# Mutating a minibinder against a DUF1203 protein

The target is a DUF1203 domain-containing protein from Alphaproteobacteria.

Target sequence: MSFQFIPLPASQFSHLHGLSEDALKDQCVEIHVSDGGYPCRVSLEDVPSGNSVFLLNYEHQTAHTPYRSRHAIFVGCNAIEASTPENTIPEMVSSRLLSVRGFNASGIMMDAEVVEGADLKSEIERQFANSEIDYLHVHFARRGCYAARVERVGSL

Starting binder sequence: QKSPRERQVERLHPNYYDLLRRMAKRDPRARELFDAFVASGGDPETFQRVKAEFRKHQRQRPD

Backbone model:
Amino acid sequence: MSFQFIPLPASQFSHLHGLSEDALKDQCVEIHVSDGGYPCRVSLEDVPSGNSVFLLNYEHQTAHTPYRSRHAIFVGCNAIEASTPENTIPEMVSSRLLSVRGFNASGIMMDAEVVEGADLKSEIERQFANSEIDYLHVHFARRGCYAARVERVGSL
Amino acid sequence: QKSPRERQVERLHPNYYDLLRRMAKRDPRARELFDAFVASGGDPETFQRVKAEFRKHQRQRPD
Repeated sequence: MSFQFIPLPASQFSHLHGLSEDALKDQCVEIHVSDGGYPCRVSLEDVPSGNSVFLLNYEHQTAHTPYRSRHAIFVGCNAIEASTPENTIPEMVSSRLLSVRGFNASGIMMDAEVVEGADLKSEIERQFANSEIDYLHVHFARRGCYAARVERVGSL
Repeated sequence: QKSPRERQVERLHPNYYDLLRRMAKRDPRARELFDAFVASGGDPETFQRVKAEFRKHQRQRPD
């Protein structure tokens, strides 16, 4: 079984680049300067020291179920959308404590576990052994922020 | 070229070995932990200490 990490599309945040500080505040968006530890959901990398990040509220689960949810995320201001190879876990993710949440096709959470990022591959494989699980959401466990989606890579 | 101790750590704890090795390129604390991990040859007590210190280090990072 193979899996792939799926970034957020860069195009979802393109409108923020043209906004003034006042316009960003009106949308509850903050700008921070990275010290090298700010995890970007578009590039799936920690933003390099000295570069700017947006902090914004994002609806990471939109399915019409009780698990509909949103939370704050970081997106690098100059992020380039990640292209993560199959069976590869971004260091941004594997270097952190994680909440791994398995969803069925309707958006119901079928499984969940907290693991160290170094153990994430085994947890992905364990959850995807259940055919009712369609995709995973990985969150950083401490503050609960959405990090990335994980999908099985086509076995057809 | 990897020493016999380093090869042993990689064999015993491949995921933590790979993670710390990669982070050590950019993170001074990860470098300290990686060096201690390799020097120990992966003995169980040192491995648990390295994991605990790494988790403590993670608390200071943004989500």

None of these binders has been made or tested, so every structure and binding effect here is a prediction.

## F54N

What happens when Phe54, in the binder's fourth helix, becomes asparagine?

Predicted affinity decreases, so the starting design remains the baseline, the best design so far and the one the next mutation is made on. Phe54 rests against target Ser95, whereas the asparagine variant cannot be placed on the target with confidence. A small polar amide is probably a poor substitute for the ring's broad nonpolar surface.

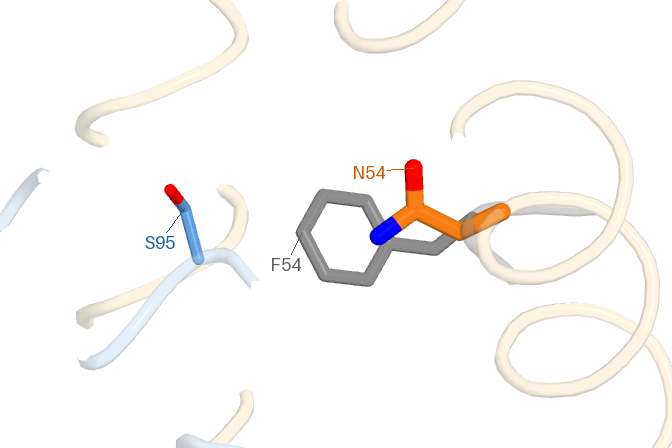
F54N beside target Ser95, with the old side chain in gray, the new one in orange and the target in blue. The close-ups each come from a single predicted structure, whose polar contacts are dashed; the discussion ignores those that don't recur across predictions.

## M23F

How does phenylalanine fare in place of Met23, in the binder's second helix?

It scores below the baseline and is dropped. Met23 lies against Glu91 and Ser95 on a helical stretch of the target, and with phenylalanine no reliable complex emerges. Both side chains are hydrophobic, so shape is the likely difference: methionine can bend to follow a surface, while a rigid ring cannot.

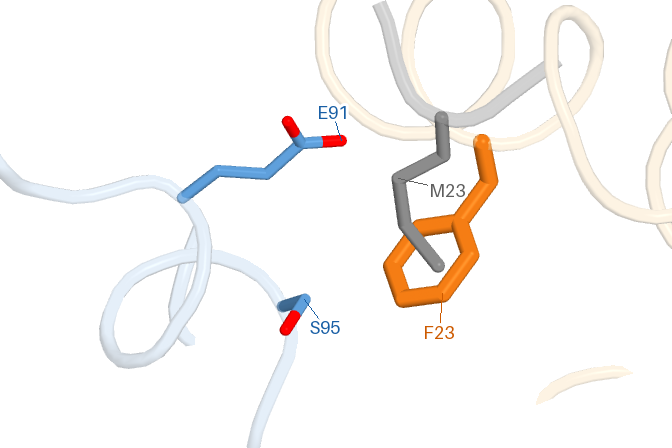
M23F with target Glu91 and Ser95.

## P62Y

What does tyrosine do in place of Pro62, in the binder's C-terminal tail?

P62Y is predicted to strengthen binding and becomes part of the baseline. Proline touches target Gly37, Tyr38 and Phe74, and its backbone hydrogen-bonds to target Arg96. Tyrosine keeps the Tyr38, Phe74 and Arg96 contacts and forms a backbone-to-backbone hydrogen bond with Gly37.

Nearby, binder Asp63 gains a salt bridge to target Arg143, while binder Arg61 loses its hydrogen bond to the backbone of target Ser95. The benefit may come from two things proline lacks: a backbone NH that can donate a hydrogen bond, and an aromatic ring to suit its aromatic neighbors.

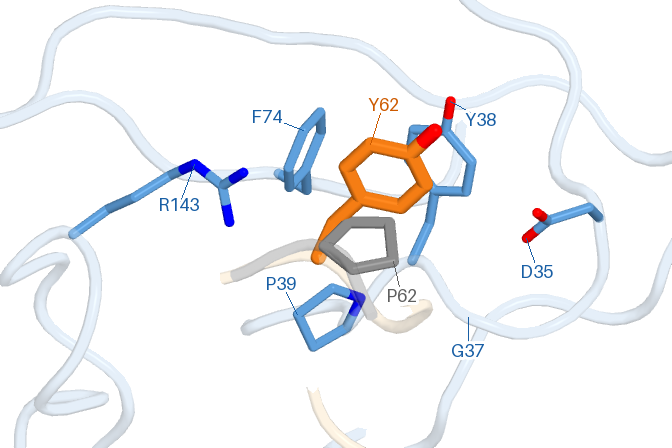
P62Y among target residues including Gly37, Tyr38, Phe74 and Arg143.

## Q60R

What follows from changing Gln60, in the binder's fourth helix, to arginine?

The predicted effect is negative, and glutamine stays. Neither side chain makes a lasting contact with the target, so the contacts do not explain why the added positive charge fares worse.

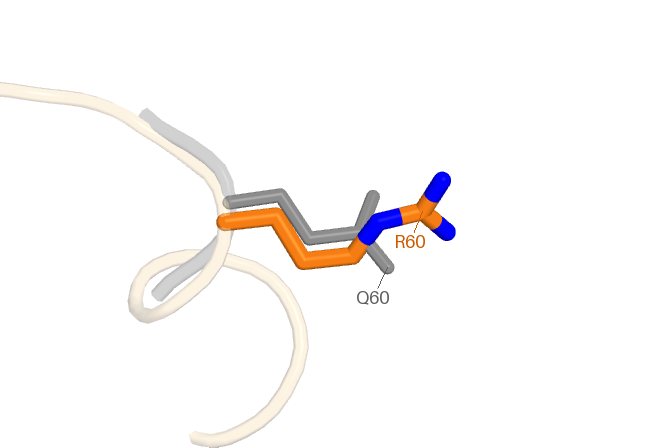
Q60R, with no target residue close enough to be drawn.

## R59Y

How does the design respond to tyrosine at Arg59, in the same helix?

Predicted affinity decreases sharply, and the mutation is discarded. In the baseline, binder Arg59 lies along target Arg142 despite their like charges, and its backbone hydrogen-bonds to that residue. Tyrosine removes the charge, but the variant has no dependable binding position. Arginine's long, flexible shape may matter more here than any repulsion.

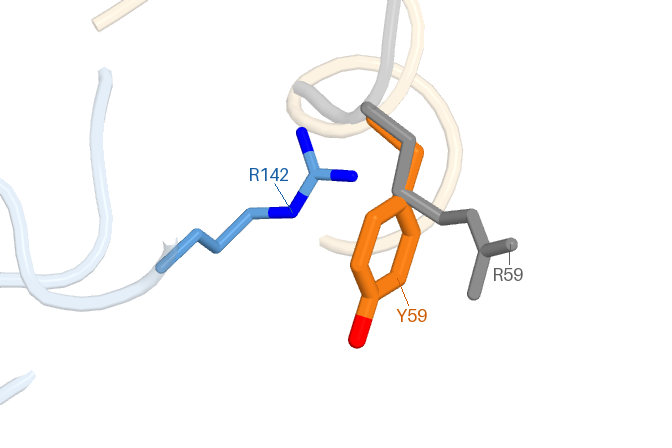
R59Y next to target Arg142.

## Q58H

What if Gln58, also in the binder's fourth helix, becomes histidine?

Q58H scores far below the baseline and is not kept. Glutamine fits against target Ser95 and Arg96 and hydrogen-bonds to the Ser95 backbone. With histidine, the arrangement of the complex is uncertain. One reading is that this spot takes a slender, flexible side chain more readily than a ring.

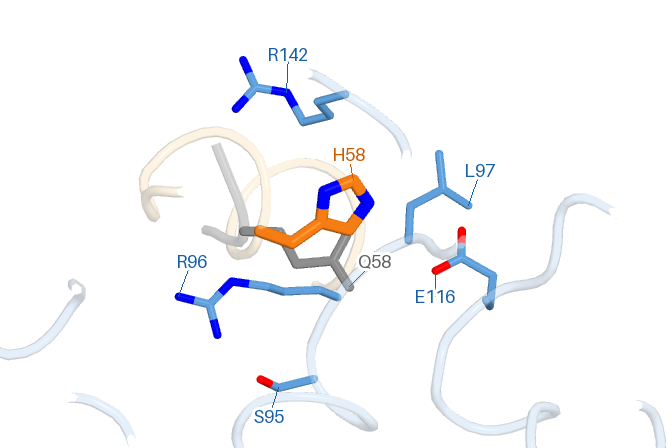
Q58H with target Ser95, Arg96, Leu97, Glu116 and Arg142.

## L19N

What comes of exchanging Leu19, in the binder's second helix, for asparagine?

This step is predicted to weaken binding greatly, so leucine is retained. Leu19 covers target Ser94, Ser95 and Ala118, and the variant yields no trustworthy bound structure. The two side chains are similar in size, which points to polarity as the cause: burying an amide is costly unless it finds hydrogen-bond partners.

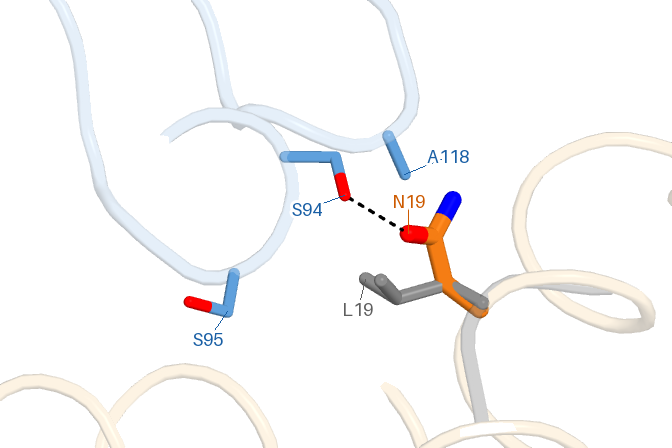
L19N with target Ser94, Ser95 and Ala118.

## Y16I

How does isoleucine compare with Tyr16, a turn earlier in that helix?

The predicted effect is strongly negative, and the baseline is unchanged. Tyr16 leans on target Ala118, while the isoleucine variant cannot be positioned reliably. Shorter and branched close to the backbone, isoleucine may lack the reach and flat face that tyrosine offers this target loop.

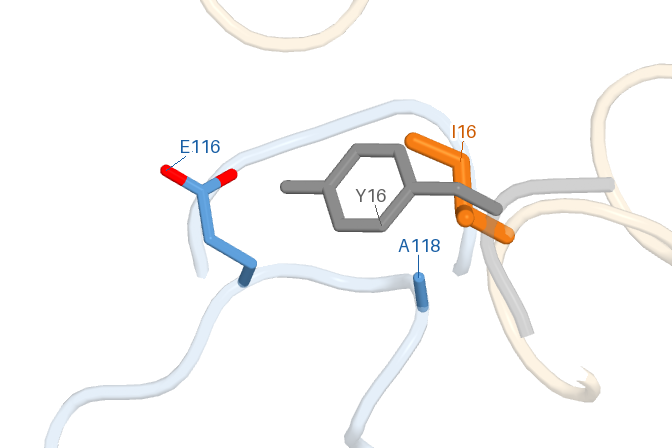
Y16I near target Glu116 and Ala118.

## F54R

What does arginine do at binder position 54, in place of phenylalanine?

F54R is predicted to diminish binding greatly and is set aside. The ring's contact with target Ser95 gives way to a complex too uncertain to interpret. A short polar residue and a long charged one have now both lost to phenylalanine, suggesting that this fourth-helix position needs nonpolar bulk, whether to meet the target or to steady the binder's fold.

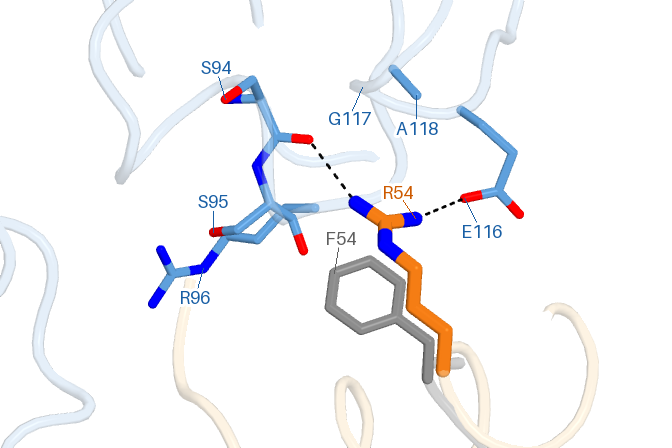
F54R among target residues including Ser94, Ser95, Arg96 and Glu116.

## D63L

What happens when the binder's C-terminal residue, Asp63, becomes leucine?

Predicted affinity decreases steeply, so aspartate stays. In the baseline it nestles against target Phe140, Arg143 and Cys145, forming a salt bridge with Arg143 and a hydrogen bond to that residue's backbone. Its own backbone hydrogen-bonds to target Arg41. Leucine leaves the binder without a clear placement, plausibly because this arginine-rich patch favors a negative charge and a hydrogen-bond acceptor, and leucine's side chain supplies neither.

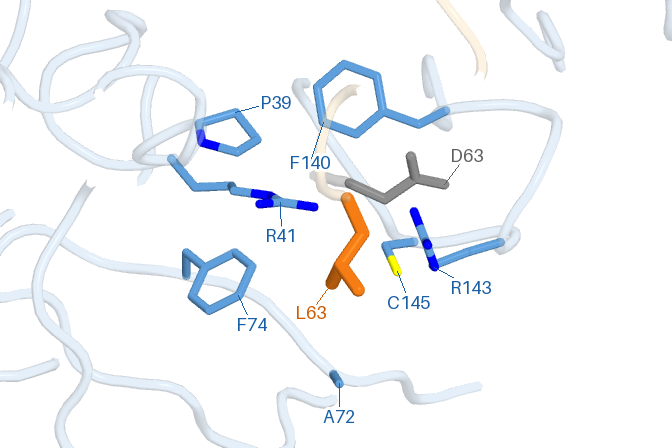
D63L among target residues including Arg41, Phe140, Arg143 and Cys145.

## R26L

How does leucine fare in place of Arg26, in the binder's second helix?

It scores far below the baseline and is dropped. Arg26 forms a salt bridge with target Glu91, and no convincing complex is modelled for the variant. Leucine is shorter and uncharged, so losing that pairing is the likeliest explanation.

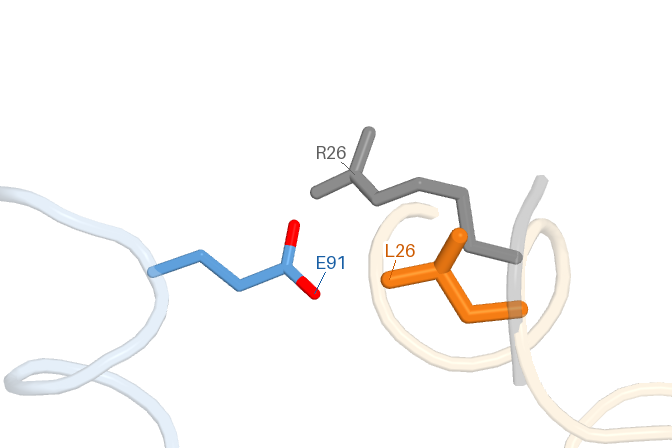
R26L laid onto the earlier design's pose, with target Glu91.

## Q58M

What does methionine do in place of the binder's Gln58?

Q58M is predicted to boost binding, and it joins P62Y in the baseline. Methionine keeps glutamine's contact with target Ser95, but gives up the hydrogen bond to its backbone and the contact with target Arg96. Elsewhere, binder Tyr16 gains a hydrogen bond to target Glu116, and binder Arg61 loses one to target Ser95.

Glutamine's hydrogen bond therefore appears dispensable. Taken with Q58H, this suggests that a flexible, unbranched shape is what counts, and that a less polar side chain may be easier to bury here.

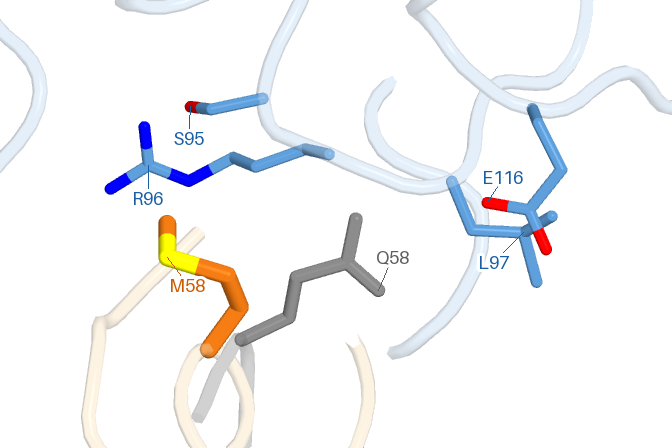
Q58M with target Ser95, Arg96, Leu97 and Glu116.

## R59K

What if the binder's Arg59 becomes lysine, which carries the same charge?

Predicted affinity decreases, and arginine is retained. Lysine lies against target Arg142 and hydrogen-bonds to it through the backbone just as arginine does, so the contacts leave the loss unexplained. Since tyrosine also falls short, arginine's guanidinium group may contribute something beyond charge.

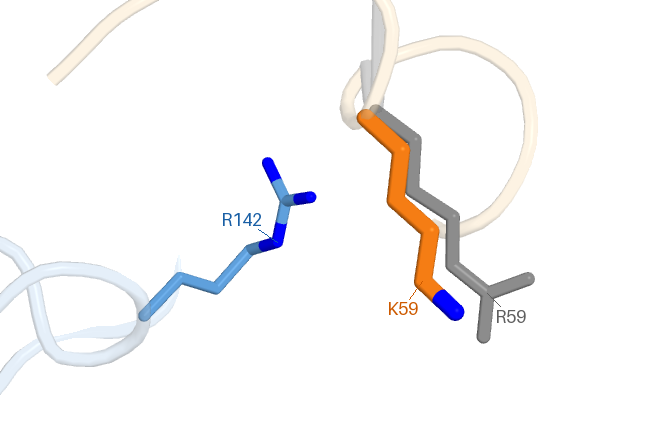
R59K next to target Arg142.

## R55K

How does the same exchange play out at Arg55, a turn earlier in the fourth helix?

R55K is predicted to weaken binding and is not carried forward. Binder Arg55 makes a salt bridge with Glu116 on a target strand, but lysine only grazes that residue. Arginine's extra reach and its forked tip probably let it engage a carboxylate that lysine struggles to meet.

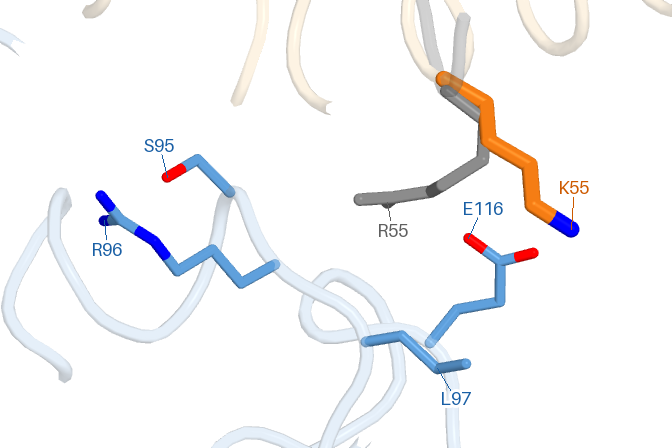
R55K with target Ser95, Arg96, Leu97 and Glu116.

## Y62P

What happens if binder Tyr62 returns to proline, now that Met58 is in place?

The predicted effect is strongly negative, so tyrosine stays. Proline still touches target Gly37, Tyr38 and Phe74 and keeps the backbone hydrogen bond to target Arg96, but the backbone-to-backbone bond with Gly37 disappears. This supports a role for that bond, although the swap cannot separate it from the loss of the aromatic ring.

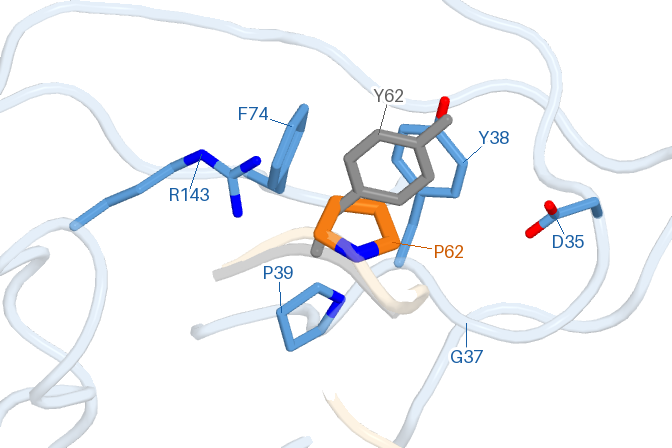
Y62P among target residues including Gly37, Tyr38 and Phe74.

## A30V

What comes of replacing Ala30, in the binder's third helix, with valine?

Predicted affinity increases, and A30V enters the baseline. Neither residue has a persistent contact with the target. The changes elsewhere are all losses: binder Asn15 no longer presses against target Ala118, binder Tyr16 loses its hydrogen bond to target Glu116, and binder Met58 loses its contact with target Ser95.

These changes do not account for the gain. Valine might fill space between the binder's own helices, but that is conjecture.

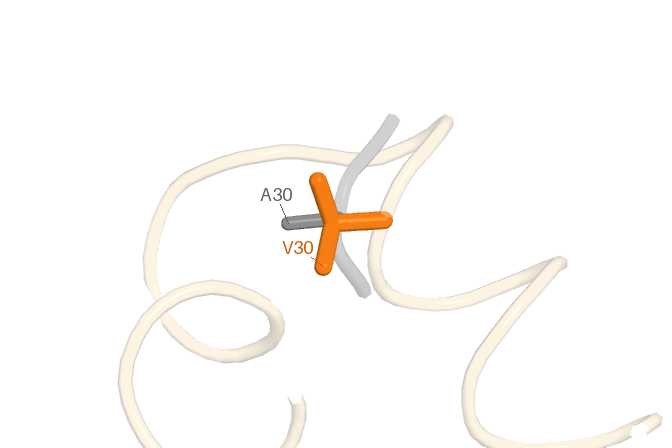
A30V, with no target residue near enough to appear.

## M23A

How does the design respond when the binder's Met23 is shortened to alanine?

The variant scores far below the baseline, and methionine is kept. Met23 spans target Glu91 and Ser95, whereas with alanine the binder's position becomes uncertain. A lone methyl group probably cannot reach that surface. Together with M23F, this suggests a need for both length and flexibility.

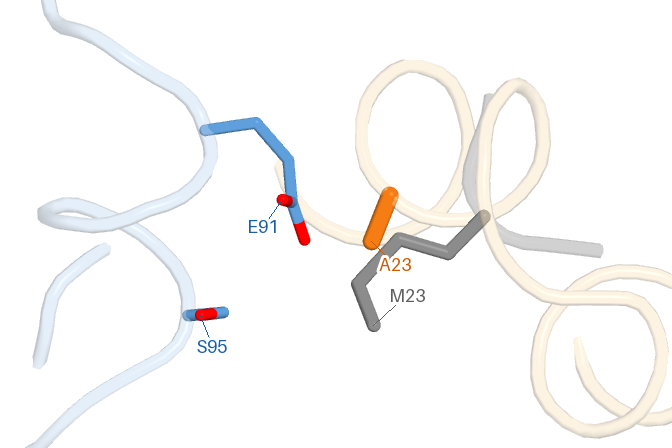
M23A with target Glu91 and Ser95.

## Y62P with Val30 present

What does proline do in place of binder Tyr62 once the baseline includes A30V?

It is again predicted to diminish binding, though less severely than before, and tyrosine remains. The contacts with target Gly37, Tyr38, Phe74 and Arg96 survive, while the backbone-to-backbone hydrogen bond with Gly37 is lost once more. The preference for tyrosine thus holds in each background where the two are compared.

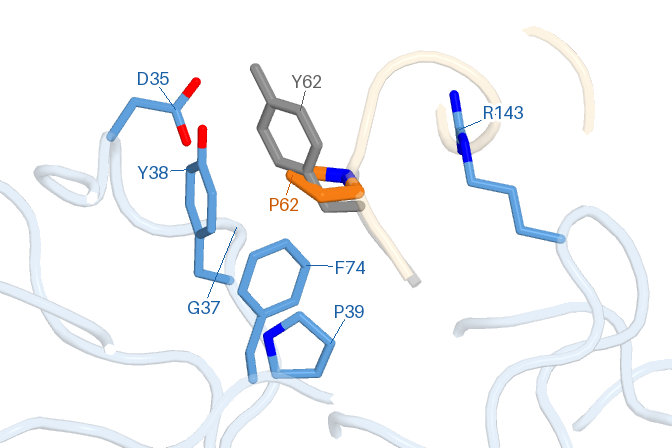
Y62P with target Asp35, Gly37, Tyr38, Pro39, Phe74 and Arg143.

## A30V, Q58M and P62Y together

The best design overall carries these three mutations and scores far above the starting binder, with a confidently predicted interface.

Final binder sequence: QKSPRERQVERLHPNYYDLLRRMAKRDPRVRELFDAFVASGGDPETFQRVKAEFRKHMRQRYD

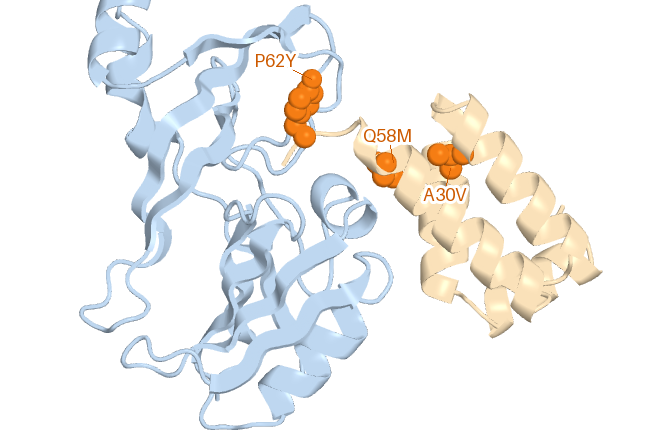
The whole final complex, with the target in pale blue, the binder in pale orange and the A30V, Q58M and P62Y side chains as orange spheres.

## What does this target want from a binder?

The predictions favor nonpolar cover for target Ser94, Ser95 and Ala118. The binder supplies it with aromatic Tyr16 and Phe54, aliphatic Leu19 and a long, flexible Met23, while its Asn15, which no step varies, hydrogen-bonds to the Ala118 backbone. Beside this patch, arginines are favored at binder positions 26 and 55, where they pair with target Glu91 and Glu116.

The binder's C-terminal end holds a second patch, made mostly of target loops. Binder Arg59 lies along target Arg142, and binder Arg61, also never varied, pairs with target Asp46. Position 62 favors tyrosine, which meets target Tyr38 and Phe74 and bonds through its backbone to target Gly37. Position 63 favors aspartate near target Arg41 and Arg143, although the final model lacks the salt bridge seen earlier. Methionine at binder position 58 and valine at 30 are also preferred, even though neither ends up in steady contact with the target.

On the binder, the predictions argue against the polar replacements tried at 19 and 54, rings at 23, 58 and 59, shorter side chains at 16 and 23, leucine in place of the charges at 26 and 63, arginine at 60 and proline at 62. Even lysine for arginine at 55 or 59 lowers predicted affinity, so matching the charge alone appears not to be enough.